The starting design was an antibody Fv set against a patch of helices and loops on an archaeal DUF2769 domain-containing protein.

Target sequence: MPKDMTFEKTMEAMSKMSPEEMKNTIAELTKMCICGKCPSYKGTGEKRLLFCATGKSTLIKNEKGCLCPTCPVTEKIGLRWIYYCTKGSGKEQSGM

Starting design: VH: QITLKESGPTLVKPTQTLTLTCTFSGFSSSTSGLLGSWIRQPPGKALEWLASISRNDLKFYNPSLKSRLTVTKDTSKNQVVLTMTNMDPVDTATYYCARLSPIGISYWGQGTLVTVSS VL: DIQMTQSPSSLSTSVGDRVTITCRASQDIYDLLAWYQQKPGKAPKLLIYDASNLASGVASRFSGSGSGTDFTFTISSLQPEDVATYFCQQHNLLLLTFGQGTKLEIK

Co-folded model of the target and the binder:
């Protein structure tokens, strides 16, 4: 992924990826994800990660704090929102 | 190696606006996802977080001080800037810039003492 | 706003003694607590993260435990170089708050 790209440019670059490139990108982002450490995630029974790219949780209901501003995924794909687990993915919060 | 250095005035008069600059260097992949942060420590007192800013311009402020604080960045100069309005003698403190990571504050500047006095 | 209450405010003890410092959070912070050492004239240094994990390069005599609201920091055998002020800090990135600190001195 190119450095210093906006979220919108990153989404466009990702839309041009082959299915294999996308699979590898999602796998890499999932390894970087810190949602499992988040106060809003703990104790909810949730097992999914990467809400910023995959959409909000159906299990996480309460906003007890957010670690996403320090998440490597946030920097890498140009994310500028918070609480993706309850408010929706970057795409949903951007209005794309 | 990540290094952080605070710069700005060391003496400010009451009611004046303080502007502090943090200059940082030594980027590596291990510094990805960090927030530029400002923390102060009045002499003999606890540390107090002031503000944080992400590379993607997401900003956070201490709610008790939010009306007086502005945090900005200049990525071309590797700088984070704090502005605090209407300074008062109780704002006398050592001001640190820092880098906040998912595990806490991993990198601290050496701090700069700002004295607010007429 | 999450309040961190740290005790004791100061402690004077002997080389080789076990030191215990506690922090209490006003609400559940799970394990999102860090401990810092600050020597005079210097910035704080991270010792413990996520309540119990030793930061890189930190001596094994330092340890932390606890979860929820009650946390403990321990020095198993005090050394002369451990004279410092120690702080706890919760690290919810929307709001950061610190304990008031514990000054540790040698008798």

All structures and effects on binding were computed, not measured, with each outcome judged from a predicted interface. Numbering is sequential along each chain.

At the centre of the site, heavy-chain Leu35, Leu58 and Phe60 gathered around target Pro69, while light-chain Leu93 lay against target Leu67 and Thr70. On one flank, heavy-chain Arg55 formed salt bridges with target Asp4 and Glu75. On the other, light-chain Tyr30 and Leu32 covered target Pro39, and light-chain Asp31 and Asp50 paired with target Lys42 and Lys37, respectively. This design was the first parent, and each mutant was compared with the parent of the time.

For heavy-chain R55Y and P102Y with light-chain D31L and L94T, predicted binding held about steady. Heavy-chain Tyr55 gave up the arginine's salt bridges but stayed against target Glu75 and hydrogen-bonded to the backbone of target Thr74. Heavy-chain Tyr102 left target Thr70 and reached Lys37 and Pro72. Light-chain Leu31 lost the salt bridge to target Lys42, and light-chain Thr94 only grazed target Tyr83. New packing may have offset the lost charge pairs. The parent was kept.

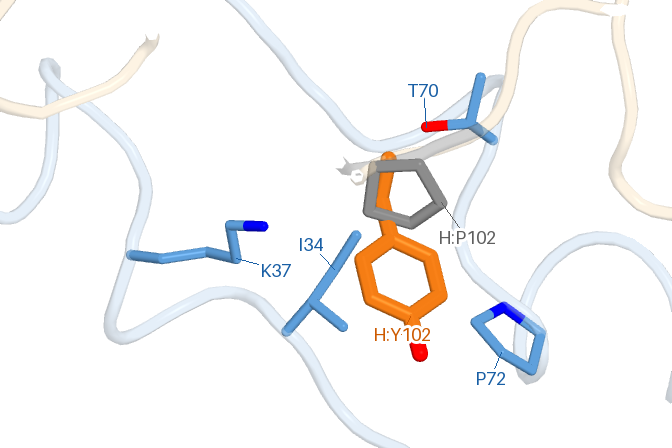
Heavy-chain P102Y, with the old side chain in gray, the new one in orange, and target Ile34, Lys37, Thr70 and Pro72 in blue. The close-ups each come from a single predicted structure, whose polar contacts are dashed; the discussion ignores those that don't recur across predictions.

The combination of heavy-chain T31F, S32K and L35E with light-chain Y30F was predicted to weaken the interaction greatly. The mutant could not be placed reliably on the target, so its contacts were unknown. Heavy-chain Leu35 had lain against target Pro69 and Thr70, where a charge would plausibly be costly, and light-chain Tyr30 had hydrogen-bonded to target Lys64. No single mutation could be blamed, and all were dropped.

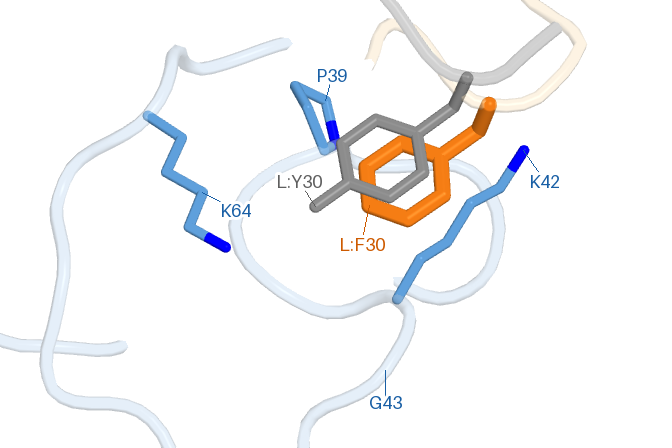
Light-chain Y30F, shown with target Pro39, Lys42, Gly43 and Lys64.

Predicted affinity for heavy-chain N56Y was essentially unaltered. The asparagine had hydrogen-bonded to the target backbone at Thr74 and Leu79; the tyrosine bonded to it at Glu75 and stayed against target Gly78. This stretch of backbone seemed able to accept either polar side chain. The mutation was not kept.

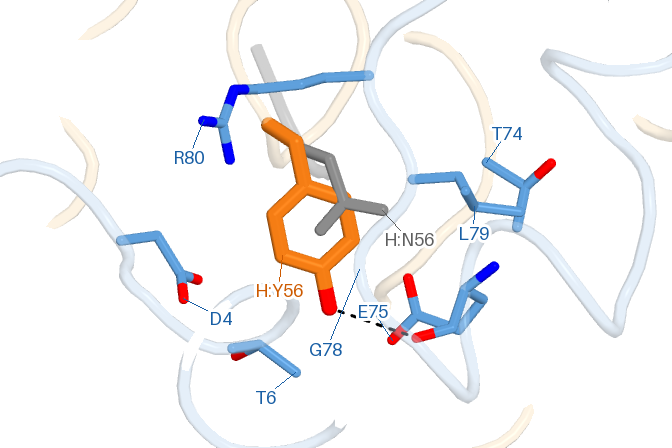
Heavy-chain N56Y, with target residues including Thr74, Glu75, Gly78 and Leu79.

Next to the parent, the light-chain L93A mutant was predicted to bind better. The leucine had rested on target Leu67 and Thr70, whereas the alanine touched target Pro69 and made a backbone-to-backbone hydrogen bond with target Cys66. A smaller side chain probably let the two loops approach more closely. Heavy-chain Leu100 also gained contact with target Thr70, although heavy-chain hydrogen bonds to target Thr74 and Glu75 were lost. This mutant became the parent.

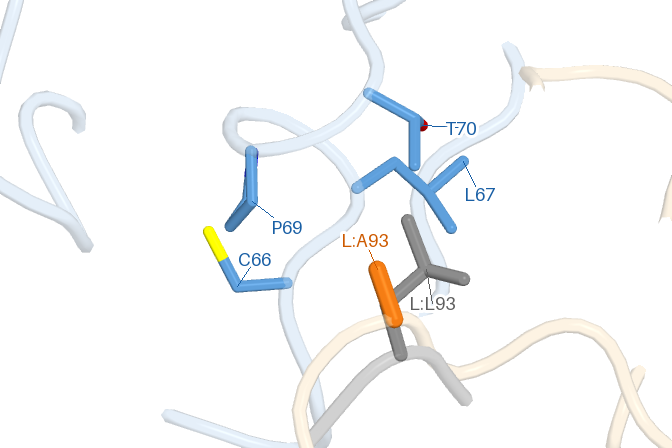
Light-chain L93A, shown with target Cys66, Leu67, Pro69 and Thr70.

For heavy-chain T31D, L58D and P102L with light-chain Y30L, computed binding was lower. Heavy-chain Asp58 stayed beside target Arg80 without forming a salt bridge and lost target Trp81. Heavy-chain Leu102 touched target Ile34 in place of Thr70, and heavy-chain position 31 remained peripheral. Light-chain Leu30 kept the tyrosine's packing but not its hydrogen bond to the backbone of target Lys42. Several small losses may have added up, and the parent stood.

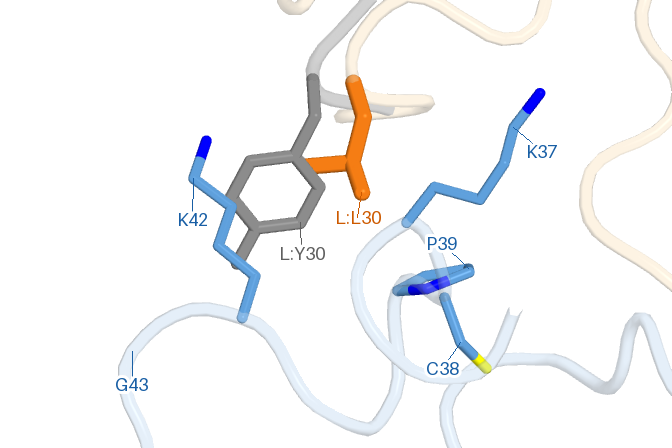
Light-chain Y30L, with target residues including Lys37, Pro39 and Lys42.

The main point about heavy-chain R55W was that it sharply weakened the modelled interaction. Tryptophan still leaned on target Glu75 but could not replace the salt bridges to target Asp4 and Glu75. Lost charge pairing was a likely cause, though perhaps not the only one: tyrosine had been tolerated here, possibly helped by its backbone hydrogen bond, its smaller size or its companion mutations. The arginine was retained.

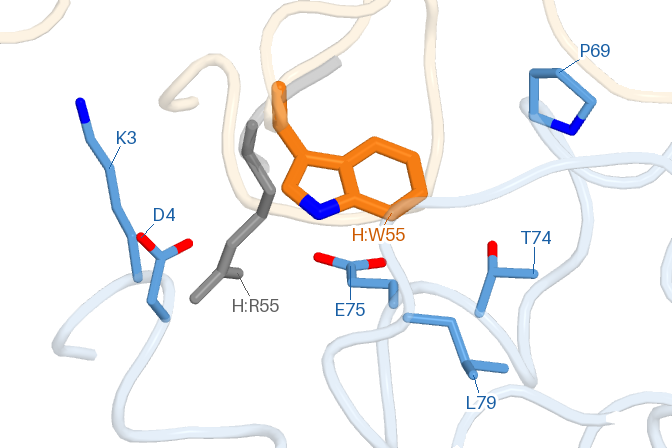
Heavy-chain R55W, with target residues including Asp4, Thr74 and Glu75.

Predicted affinity for heavy-chain L34M with light-chain H91I, N92M and A93P was improved. Light-chain positions 92 and 93 both exchanged hydrogen bonds to the backbone of target Cys66 for packing. The methionine stretched across target Pro39, Gly65, Cys66 and Leu67, and the proline met target Leu67, Pro69 and Thr70. Heavy-chain Met34 touched target Pro69 as the leucine had, and light-chain Ile91 made no lasting contact.

Nonpolar side chains plausibly suited this largely nonpolar surface, and proline may have stiffened the binder's loop while remaining compact. The individual contributions could not be separated. All four mutations passed into the new parent.

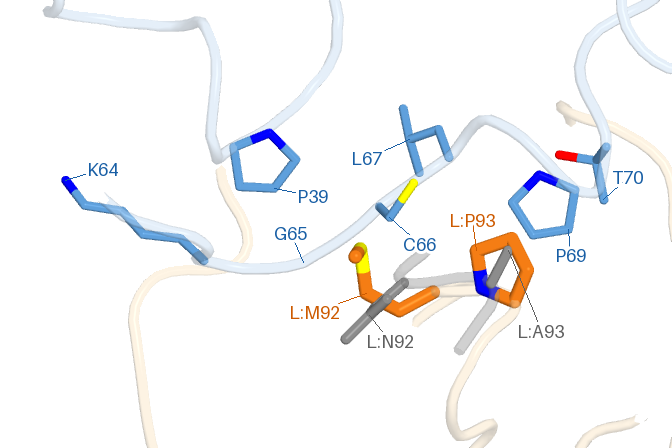
Light-chain N92M and A93P, with target residues including Pro39, Cys66, Leu67, Pro69 and Thr70.

Compared with this parent, the heavy-chain S32T mutant was expected to bind about equally well. Serine and threonine both sat against target Pro72, so the added methyl group found no new partner. Light-chain Met92 slipped away from target Cys66 and Leu67 at no evident cost. The serine stayed.

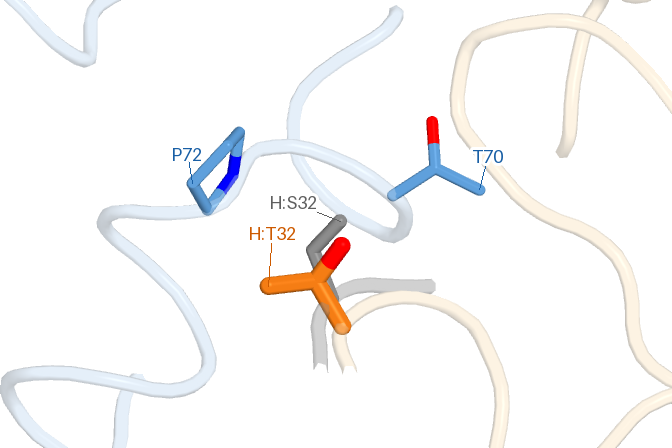
Heavy-chain S32T, shown with target Thr70 and Pro72.

For light-chain A55Q, predicted binding was about the same. Neither alanine nor glutamine made a stable contact with the target, which probably explained the indifference. The mutation was not carried forward.

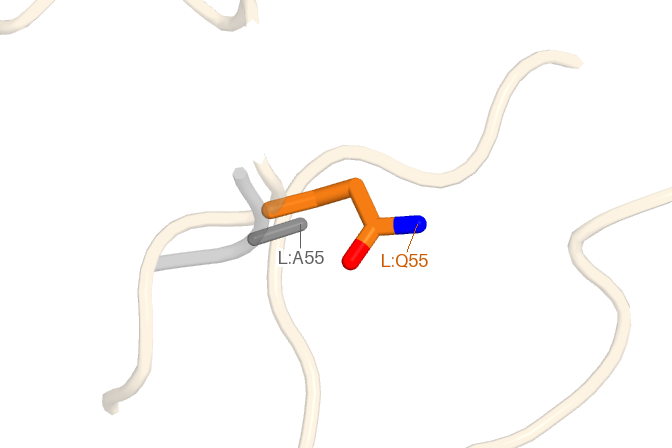
Light-chain A55Q, with no target residue near enough to be drawn.

Light-chain L32F was computed to weaken the interaction severely. The phenylalanine kept the leucine's contacts with target Lys37, Pro39 and Leu67 and added Cys38, but the rest of the interface shifted. Light-chain Tyr30 lost target Lys42, and heavy-chain Met34 and Leu100 lost target Pro69 and Thr70, which heavy-chain Leu35 picked up. The larger, rigid ring may have pushed the Fv into a less favorable seating. The parent was unchanged.

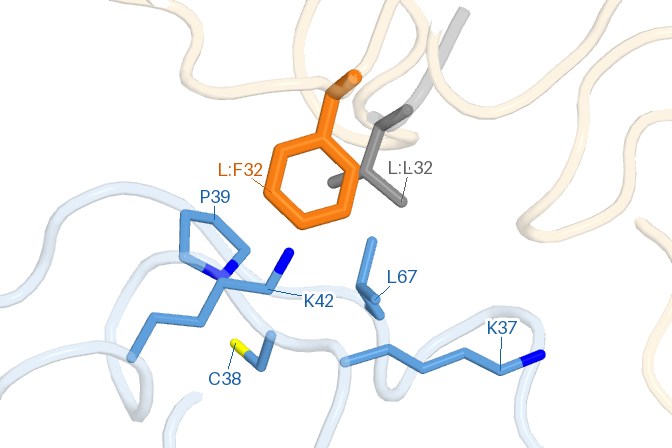
Light-chain L32F, with target residues including Lys37, Cys38, Pro39 and Leu67.

Modelled affinity for heavy-chain F60Y was compromised. The phenylalanine had touched target Pro69 and Ile82, while the tyrosine kept only the former. Heavy-chain Leu58 and light-chain Leu94 both lost their hold on target Pro69. A hydroxyl group may have been unwelcome in this hydrophobic cluster, and the mutation was dropped.

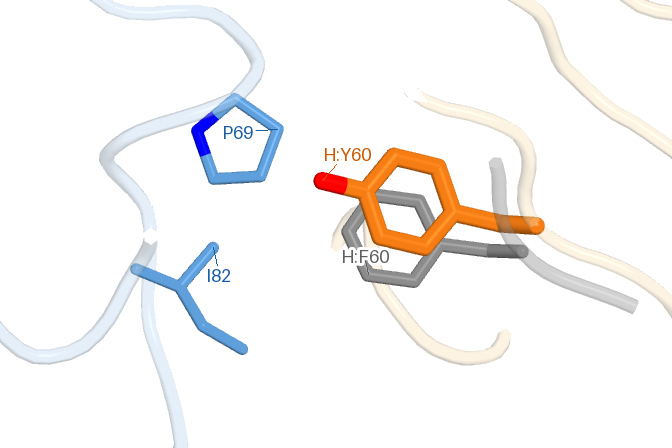
Heavy-chain F60Y, shown with target Pro69 and Ile82.

Next to the parent, the heavy-chain L58W mutant was predicted to bind worse. Tryptophan kept the leucine's contacts with target Pro69 and Arg80 and spread onto Thr74, Trp81 and Ile82. However, heavy-chain Asn56 lost its contact with target Gly78 and its hydrogen bond to the backbone of target Leu79, and heavy-chain Phe60 lost target Ile82. The indole seemed to gain its surface at its neighbors' expense. The leucine was kept.

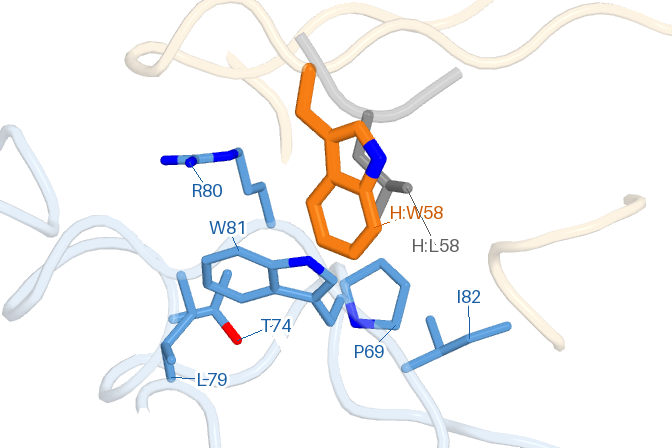
Heavy-chain L58W, shown with target Pro69, Thr74, Leu79, Arg80, Trp81 and Ile82.

For light-chain Y30D, expected binding was lower. The tyrosine had lain against target Pro39 and Lys42, whereas the short aspartate only brushed target Lys37 and Lys42 and formed no salt bridge. Covering this surface apparently mattered more than offering a negative charge near the lysines. The parent was retained.

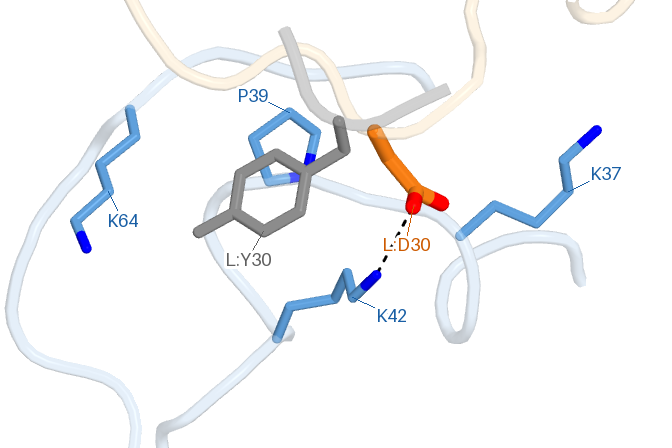
Light-chain Y30D, shown with target Lys37, Pro39, Lys42 and Lys64.

Taken together, heavy-chain R55G, L58G and F60P with light-chain L32A greatly weakened the predicted interaction. No dependable bound arrangement emerged. In the parent, these side chains had supplied the salt bridge to target Glu75 and much of the packing around target Pro69 and Pro39. Cutting them back together probably removed support from both chains, though the share of each was unknown. None was kept.

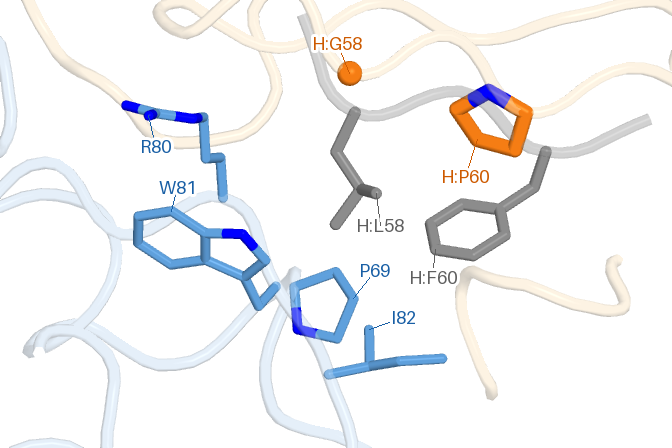
Heavy-chain L58G and F60P, shown with target Pro69, Arg80, Trp81 and Ile82.

Computed affinity for heavy-chain F60L was improved. Leucine kept the contact with target Pro69 and released target Ile82, which heavy-chain Leu58 and light-chain Leu94 then took up. Light-chain Met92 lost contact with target Gly65, Cys66 and Leu67. Unlike tyrosine, a smaller and fully nonpolar side chain may have let the cluster settle together, although the contacts alone did not establish this. The mutation was carried forward.

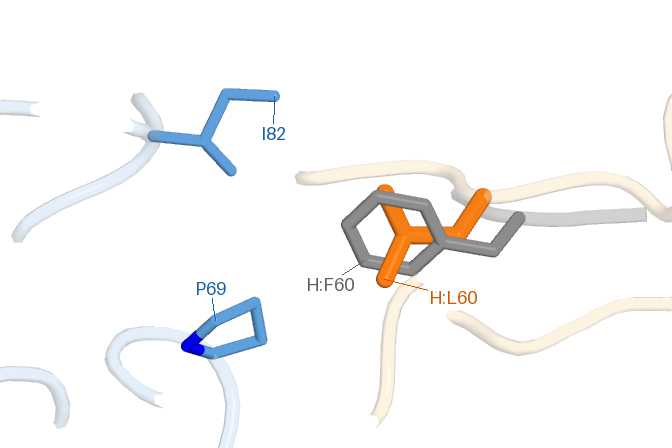
Heavy-chain F60L, shown with target Pro69 and Ile82.

That mutant was the best design overall, with a confidently modelled interface and predicted binding far better than at the start. It carried heavy-chain L34M and F60L and light-chain H91I, N92M and L93P, the last reached by way of alanine.

Final design: VH: QITLKESGPTLVKPTQTLTLTCTFSGFSSSTSGMLGSWIRQPPGKALEWLASISRNDLKLYNPSLKSRLTVTKDTSKNQVVLTMTNMDPVDTATYYCARLSPIGISYWGQGTLVTVSS VL: DIQMTQSPSSLSTSVGDRVTITCRASQDIYDLLAWYQQKPGKAPKLLIYDASNLASGVASRFSGSGSGTDFTFTISSLQPEDVATYFCQQIMPLLLTFGQGTKLEIK

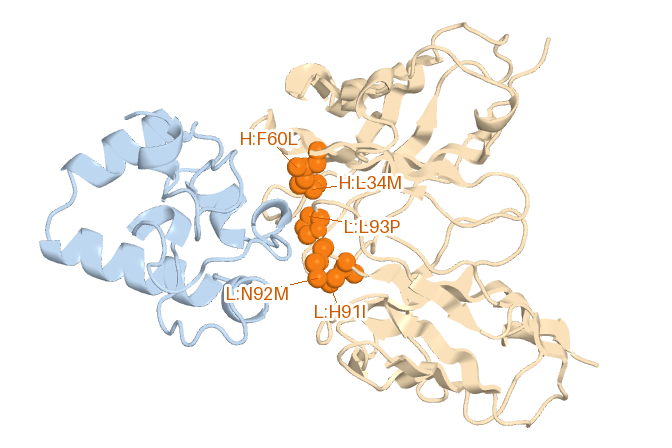
The whole final complex, with the target in pale blue, the binder in pale orange and the side chains that differ from the start as orange spheres.

The predictions favored a nonpolar centre of moderately sized side chains over target Leu67, Pro69, Thr70 and Ile82. Heavy-chain Met34, Leu58, Leu60, Leu100 and Pro102 supplied it, together with light-chain Pro93 and Leu94. Both gains traceable to a single mutation came from smaller side chains, at light-chain position 93 and heavy-chain position 60. Around target Pro39, the favored light-chain set was tyrosine at 30, leucine at 32 and methionine at 92, though the methionine was tested only in combination. At the rim, the best design kept heavy-chain Arg55 paired with target Glu75, light-chain Asp50 paired with target Lys37, and a hydrogen-bonding side chain at heavy-chain position 56 facing the target backbone.

The predictions disfavored tryptophan at heavy-chain 55 or 58, tyrosine at heavy-chain 60, phenylalanine at light-chain 32 and aspartate at light-chain 30. They also went against combinations that put acidic residues into the nonpolar centre or stripped several contact side chains at once. On this target, a side chain that fitted with its neighbors tended to be predicted to do better than a bulkier one that touched more of the surface.